# A minibinder against an XRE family transcriptional regulator

The target was an XRE family transcriptional regulator from Thioalkalivibrio, possibly one domain of it, and the binder was a 94-residue miniprotein. Every structure and outcome described here was computed, not measured.

Target sequence: MHCETGSMTEDIRDVVVELDGLSRTVPGIRGMFCDTCKEIEFCDGDSAARYAEVMDALIAERKTALALEVRNLRKKLKLTQRQASMIFGGGINAFSRYERGVTEPSRAVMTLLHVMERHPEIRDELCKEQGL

Starting design: ERRYRYLQVEFKTKDNRYLLQVIASQKIDKKGKESSSLYFFLFRIRESGTGSLVYMSRLRVEDAEKGFDIIEKKINKAVKKNGLKLDASEDVFQ

Computed backbone of the complex, before any changes:
């Protein structure tokens, strides 16, 4: 425990797992809790496993959601995966990998996708530059 | 300036017996014109061969640098650091 003023109390509580805007409650976590600093030290293998399973599920959910967001943006822009790869770089298979969740697109890629979605004139100019 | 609000970093101890994992995420709380952040750090240690859990804790802090400082201390305690540094803190949250 890192808190100087609090104390850890053994308890069983429902705990919310937070990950990048996603959250899910894990019921019945046995652990040591500090109500001052909110640290949880897991003292039960089952509780730690159930928490980890939810965390892993949220990581997978985040990956799937991001892949779907890329696909939806690309389709709104009326681009094939190949055409998108030509504009954004990363190789001919970049968008296939993004949309299958194999590779996470960079922040720059996501930002440019959103800019093109909001500004059709930029989308058209970038396509023209690539001969599309 | 928007950064990913999520980080996963893994380390093996120099003897390859343990895998240390840090998963950090930011939750932004806006209240009128004010915004504040909470940072959640999951720290766990597993045996490399079996995957068996050795230690796990979850931190909730309002200061990302404090969170990384606490995690570094936990890492040092667990493996008696010989120059190991956690250098991901300045890249994750902005």
């Amino acid at each position: 425990m890192h808190c100087e003023t609090g104390s850890m109390t053994e308890d069983i509580r429902d705990v919310v797992v937070e990950l990048d805007g996603l959250s899910r409650t894990v019921p019945g976590i046995r652990g040591m809790f500090c109500d001052t600093c909110k640290e949880i030290e897991f003292c039960d293998g089952d509780s730690a496993a159930r928490y980890a399973e939810v965390m892993d599920a949220l990581i997978a959910e985040r990956k799937t959601a991001l892949a779907l967001e890329v696909r939806n943006l690309r389709k709104k822009l009326k681009l094939t995966q190949r055409q998108a790869s030509m504009i954004f770089g990363g190789g001919i298979n970049a968008f296939s990998r993004y949309e299958r969740g194999v590779t996470e697109p960079s922040r720059a890629v996501m930002t440019l996708l959103h800019v093109m979605e909001r500004h059709p004139e930029i989308r058209d100019e970038l396509c023209k530059e690539q001969g599309l | 300036e928007r950064r990913y609000r999520y980080l996963q970093v893994e380390f093996k101890t120099k003897d390859n017996r343990y895998l240390l994992q840090v998963i950090a995420s930011q939750k932004i709380d806006k209240k009128g014109k004010e915004s504040s952040s909470l940072y959640f750090f999951l720290f766990r240690i597993r045996e490399s061969g079996t995957g068996s859990l050795v230690y796990m804790s979850r931190l909730r802090v309002e200061d990302a640098e404090k969170g990384f400082d606490i995690i570094e201390k936990k890492i040092n305690k667990a493996v008696k650091k010989n120059g190991l540094k956690l250098d991901a803190s300045e890249d994750v949250f902005q």

The starting design laid its fourth strand alongside a target strand, with backbone hydrogen bonds from binder Met56 to target Phe42 and from binder Arg58 to target Ile40. Binder Ile23, Leu42 and Leu53 rested on the target helix carrying Ala48, Tyr51 and Met55, while binder Tyr6 lay against target Leu19, Asp20 and Arg62. Binder Arg5, Lys27 and Lys74 formed salt bridges with acidic target side chains.

## The rim of the interface

With Arg5→Gln/Arg60→Ala, the binder was predicted to hold the target far less firmly. Arg5 had paired with target Asp20, and Arg60 had rested on target Lys38. The variant could not be placed reliably, so the loss could not be traced to either mutation.

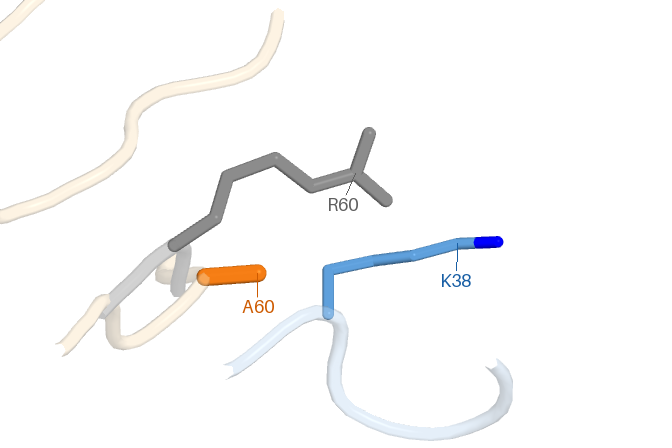
Arg60→Ala near target Lys38, with the variant laid onto the earlier pose; close-ups show old side chains in gray, new ones in orange and target residues in blue. These views use one predicted model apiece and draw its polar contacts as dashes; the text goes by what most predictions agree on, which may be fewer bonds.

The verdict on Ile70→Leu/Asn76→Glu/Gly83→Asn was essentially unchanged predicted binding. Leu70 reached target His2, but positions 76 and 83 stayed clear of the target. The starting design was retained.

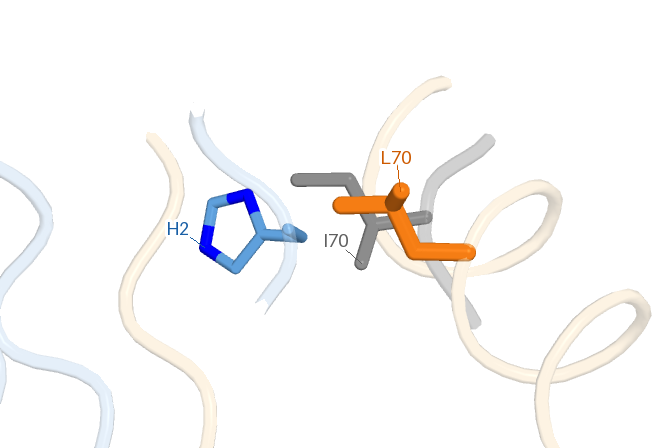
Ile70→Leu beside target His2.

Gln8→Ser/Lys27→Ser/Leu53→Thr rendered the binder neither more nor less potent in the predictions. The shorter side chains gave up a glancing contact with target Ile59, the salt bridge to target Glu18 and most of the packing on target Ala48. These contacts appeared dispensable.

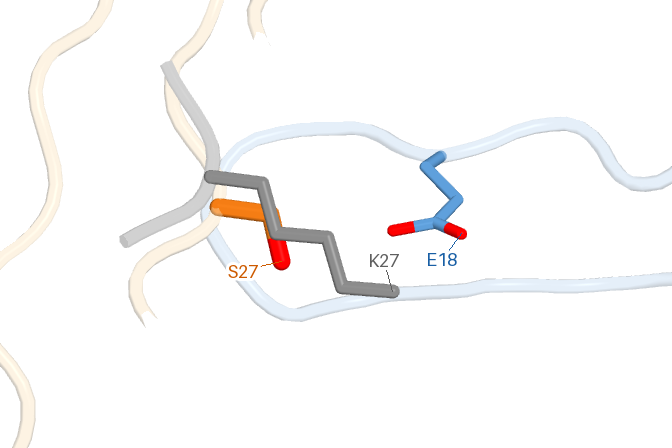
Lys27→Ser near target Glu18.

With Arg5→Pro/Asp29→Arg, the binder was predicted to hold the target more firmly, and this became the best design so far. Pro5 only grazed target Asp20 and Arg107, and Arg29 made no lasting contact. Elsewhere, binder Ser25 gained a hydrogen bond to the backbone of target Asp20, and binder Arg46 a salt bridge to target Asp56. The benefit may have been indirect, through a stiffer loop or added positive charge facing an acidic site.

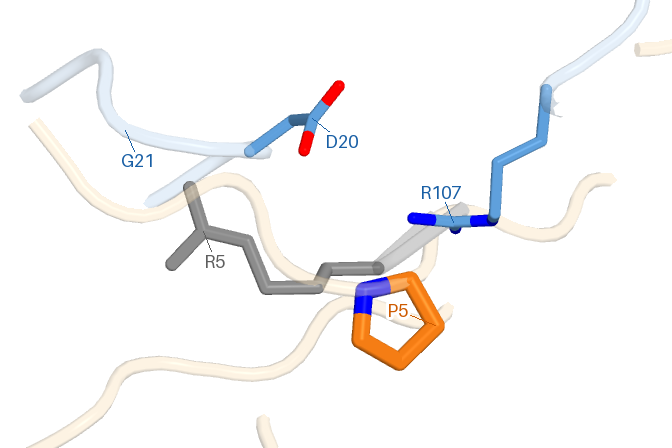
Arg5→Pro near target Asp20, Gly21 and Arg107.

## The edge strand and the sheet behind it

The verdict on Tyr55→Pro/Glu62→Asp/Gln94→Met was greatly reduced predicted binding. Tyr55 had packed against target Glu41 and hydrogen-bonded to it. The binder now sat differently, with Pro55 against target Leu19, Ile59 and Arg62. Proline lacks a backbone NH and suits strands poorly, so it probably disturbed the pairing edge. Neither of the other positions engaged the target.

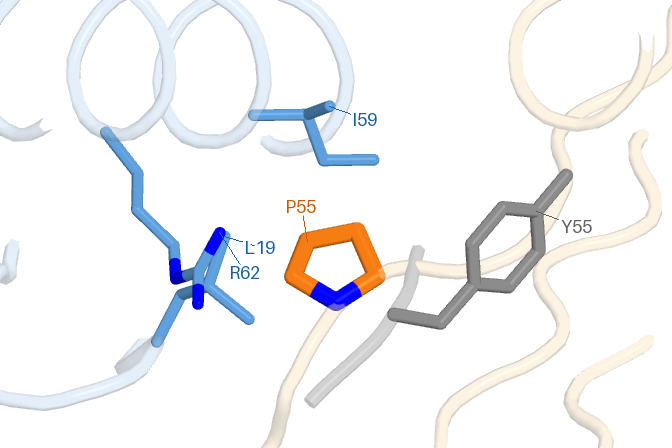
Tyr55→Pro with target Leu19, Ile59 and Arg62, the old binder laid onto the new pose.

Leu53→Phe/Met56→Asp rendered the binder far less potent in the predictions, with no dependable placement. Leu53 had touched target Ala48, while Met56 had paired with the backbone of target Phe42 and nestled among Phe42, Ala48, Tyr51 and Ala52. Burying a carboxylate in that largely nonpolar patch was the likely cost, although the bulkier Phe53 may have contributed.

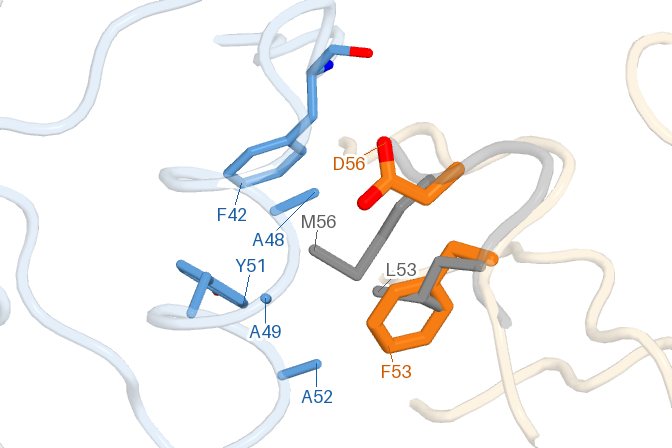
Met56→Asp and Leu53→Phe with target Phe42, Ala48, Tyr51 and Ala52, the variant laid onto the earlier pose.

With Tyr4→Phe/Tyr6→Leu/Phe40→Ile, the binder was predicted to hold the target much less firmly. Leu6 lost the tyrosine's contacts with target Leu19, Asp20 and Arg62, and Phe4 settled on target Leu19 and Ile59. Ile40 still met target Glu18, but binder Ser25 lost its hydrogen bond. Removing both tyrosine hydroxyls may have left this partly polar patch poorly matched.

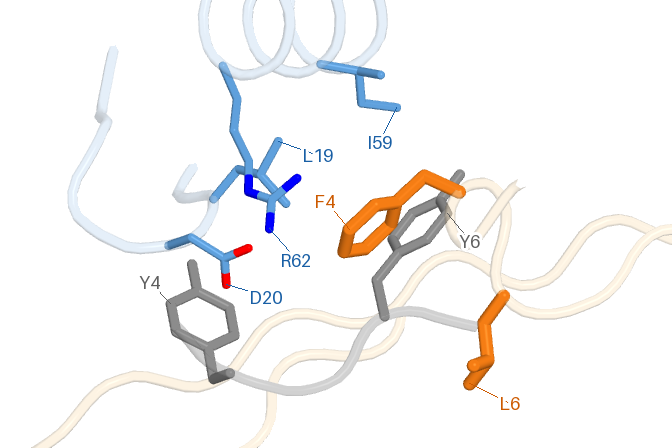
Tyr4→Phe and Tyr6→Leu with target Leu19, Asp20, Ile59 and Arg62, the old binder laid onto the new pose.

The verdict on Arg44→Asp/Arg58→Pro/Arg60→Ala was sharply reduced predicted binding, and no trustworthy complex emerged. Arg44 had paired with target Asp56, which an aspartate would repel. Proline at 58 could not donate a backbone hydrogen bond to target Ile40, and Ala60 removed the side chain that had lain on target Lys38. Their shares of the loss could not be separated.

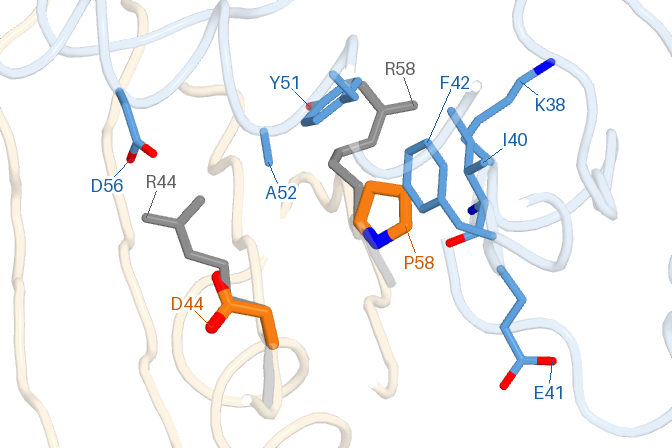
Arg58→Pro and Arg44→Asp with target Lys38, Ile40, Tyr51 and Asp56, the variant laid onto the earlier pose.

Tyr55→Met/Gln94→Glu rendered the binder less potent in the predictions. Met55 kept neither the hydrogen bond nor the packing that tyrosine had made with target Glu41. That loss may have mattered, as may the added negative charge, although Glu94 stayed off the target.

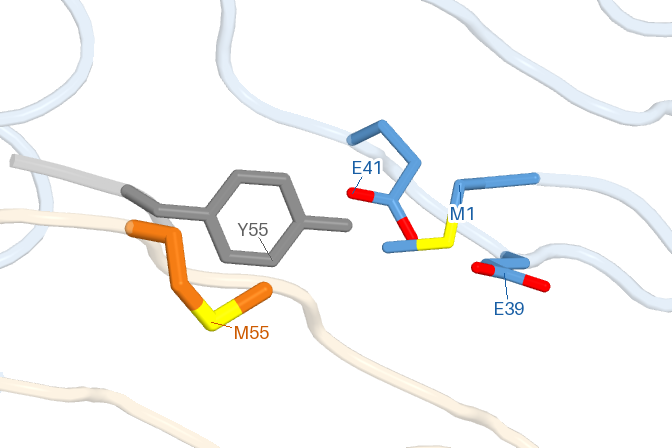
Tyr55→Met with target Met1, Glu39 and Glu41.

## Along the target's Glu39–Phe42 segment

With Ser57→Val/Leu59→Ile/Ile70→Arg, the binder was predicted to hold the target more firmly. This became the best design so far, carrying Pro5 and Arg29 forward. Val57 packed on target Glu39 as well as Glu41, while Ile59 drew back from Glu39. Arg70 exchanged a contact with target His2 for a salt bridge to Glu39. Binder Arg2 also paired with target Asp20, and binder Arg58 bonded to the backbone of target Val16. Strand-favoring, beta-branched residues and the new charge pair could both have helped.

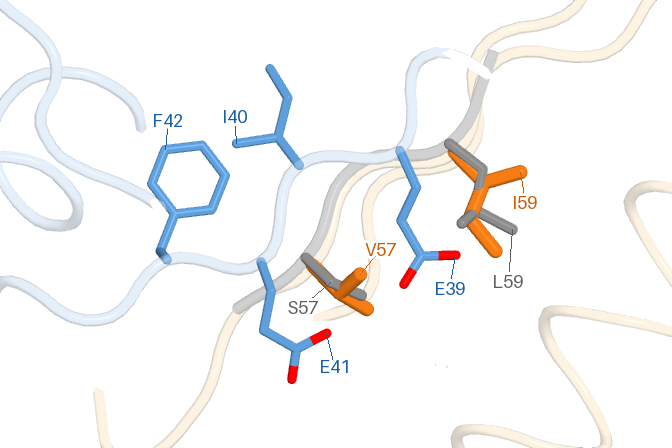
Ser57→Val and Leu59→Ile along target Glu39, Ile40, Glu41 and Phe42.

The verdict on Arg2→Lys/Arg46→Gln/Val57→Phe was reduced predicted binding. The salt bridges from positions 2 and 46 to target Asp20 and Asp56 disappeared, as did the one from binder Lys74 to target Glu41. Phe57 only skimmed the target strand, suggesting that the ring fitted less snugly than valine.

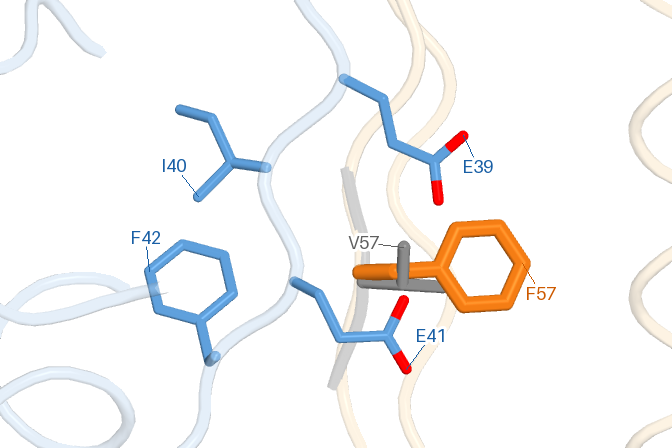
Val57→Phe along target Glu39, Ile40, Glu41 and Phe42.

Met56→Tyr/Arg58→Phe rendered the binder far less potent in the predictions, leaving its position uncertain. The original residues had anchored the strand pairing at target Phe42 and Ile40. Two rigid rings in place of flexible chains may have crowded the backbones apart.

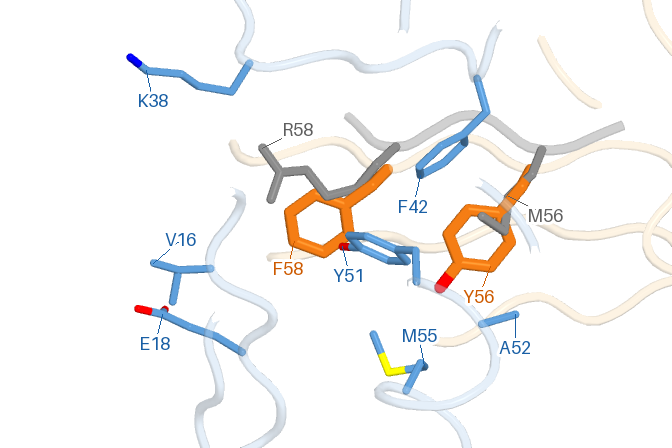
Met56→Tyr and Arg58→Phe with target Val16, Lys38, Phe42, Tyr51 and Met55.

## The target's helix and Glu18–Asp20 stretch

With Tyr6→Leu/Leu42→Asp, the binder was predicted to hold the target about as firmly, and the variant was not adopted. Asp42 lost target Met55 but hydrogen-bonded to target Tyr51. Leu6 again disengaged, but binder Tyr4 covered target Leu19 and Ile59 and hydrogen-bonded to Asp20, apparently compensating in a way Phe4 had not. Binder Tyr55 also let go of target Glu41, so that contact was not always required.

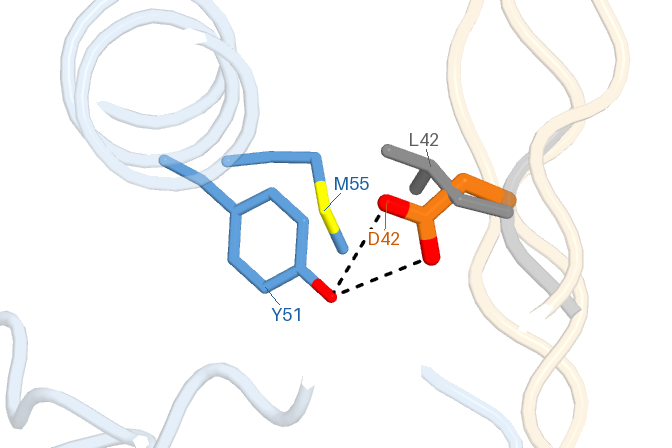
Leu42→Asp with target Tyr51 and Met55.

The verdict on Asn16→Gly/Lys27→Asn/Lys66→Glu was greatly reduced predicted binding. Asn27 replaced the salt bridge to target Glu18 with a hydrogen bond, and binder Arg60 approached the like-charged target Lys38. Positions 16 and 66 made no lasting contact. Since Ser27 had been tolerated earlier, the contacts did not explain so large a drop.

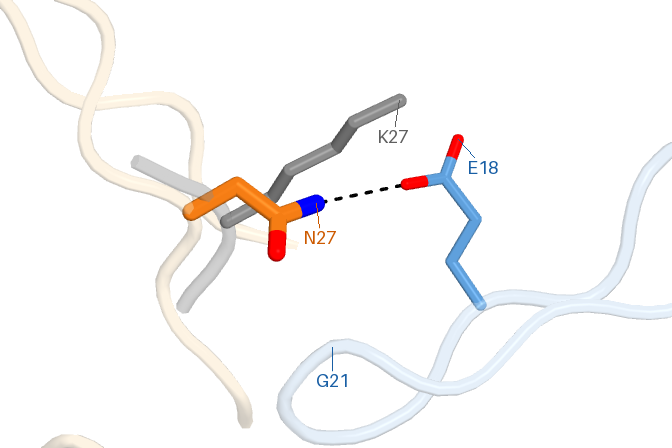
Lys27→Asn near target Glu18 and Gly21.

Tyr6→Asp/Arg46→Asn rendered the binder far less potent in the predictions. Asp6 left the patch around target Leu19, and Asn46 lost the salt bridge to target Asp56. The binder shifted, making new hydrogen bonds but pulling its Ile23 off target Met55. A carboxylate near target Asp20, together with one less positive charge, plausibly suited this acidic surface badly.

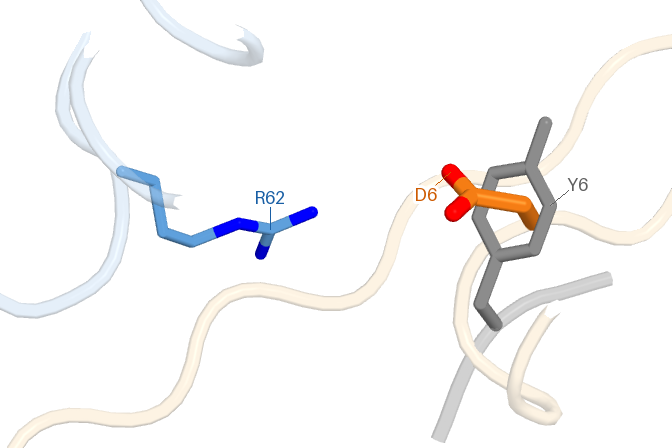
Tyr6→Asp with target Arg62, the old binder laid onto the new pose.

With Phe40→Leu/Arg58→Leu, the binder was predicted to hold the target less firmly. Leu40 still rested on target Glu18. Leu58 preserved the backbone pairing and packing with target Ile40 but lost arginine's hydrogen bond to target Val16. Keeping the pairing may explain why the loss was milder than in the variants with proline or phenylalanine at 58.

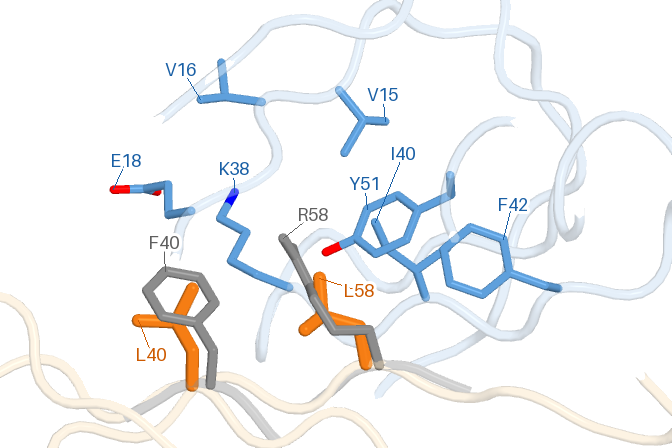
Arg58→Leu and Phe40→Leu with target Val16, Glu18, Ile40 and Tyr51.

The verdict on Gln26→Arg/Lys66→Glu was essentially unchanged predicted binding, so it was not kept. Like glutamine, Arg26 only brushed target Asp20, and Glu66 stayed off the target. Binder Arg2 lost its salt bridge and binder Arg60 neared target Lys38 without evident cost. Glu66 alone was therefore an unlikely cause of the earlier large drop.

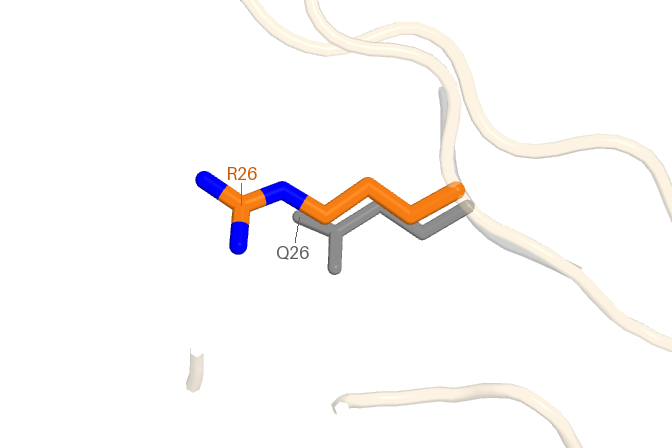
Gln26→Arg, with no target residue close enough to be drawn.

## The resulting design

The best design overall carried Arg5→Pro/Asp29→Arg/Ser57→Val/Leu59→Ile/Ile70→Arg. It was predicted to bind better than the starting design, and its interface was modelled with confidence.

Final design: ERRYPYLQVEFKTKDNRYLLQVIASQKIRKKGKESSSLYFFLFRIRESGTGSLVYMVRIRVEDAEKGFDRIEKKINKAVKKNGLKLDASEDVFQ

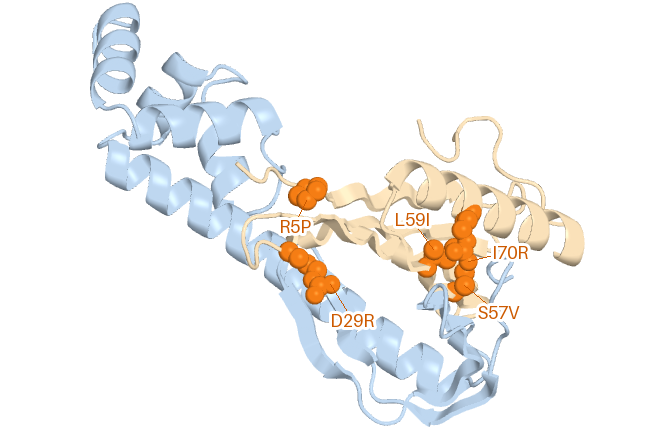
The whole final complex, with the target in pale blue, the binder in pale orange and the side chains that differ from the start as orange spheres.

## What the target wants from a binder

The predictions favored an edge strand paired with target Ile40 and Phe42. The best arrangement had tyrosine at binder position 55, flexible nonpolar methionine at 56, compact valine at 57 and arginine at 58, reaching the backbone of target Val16.

Around that strand, they favored positive charge: binder Arg70 and Lys74 at target Glu39 and Glu41, and binder Arg44 and Arg46 at target Asp56. They also favored covering target Leu19 with a tyrosine from binder position 6 or 4. Binder Ile23 stayed on target Met55 in the best design, while binder positions 42 and 53 tolerated polar replacements.

The changes to avoid, judging by the predictions, were proline in the pairing strand, aromatic rings at binder positions 56 to 58, and aspartate at 6, 44 or 56. Every variant combined mutations, so these preferences for individual positions remained inferences.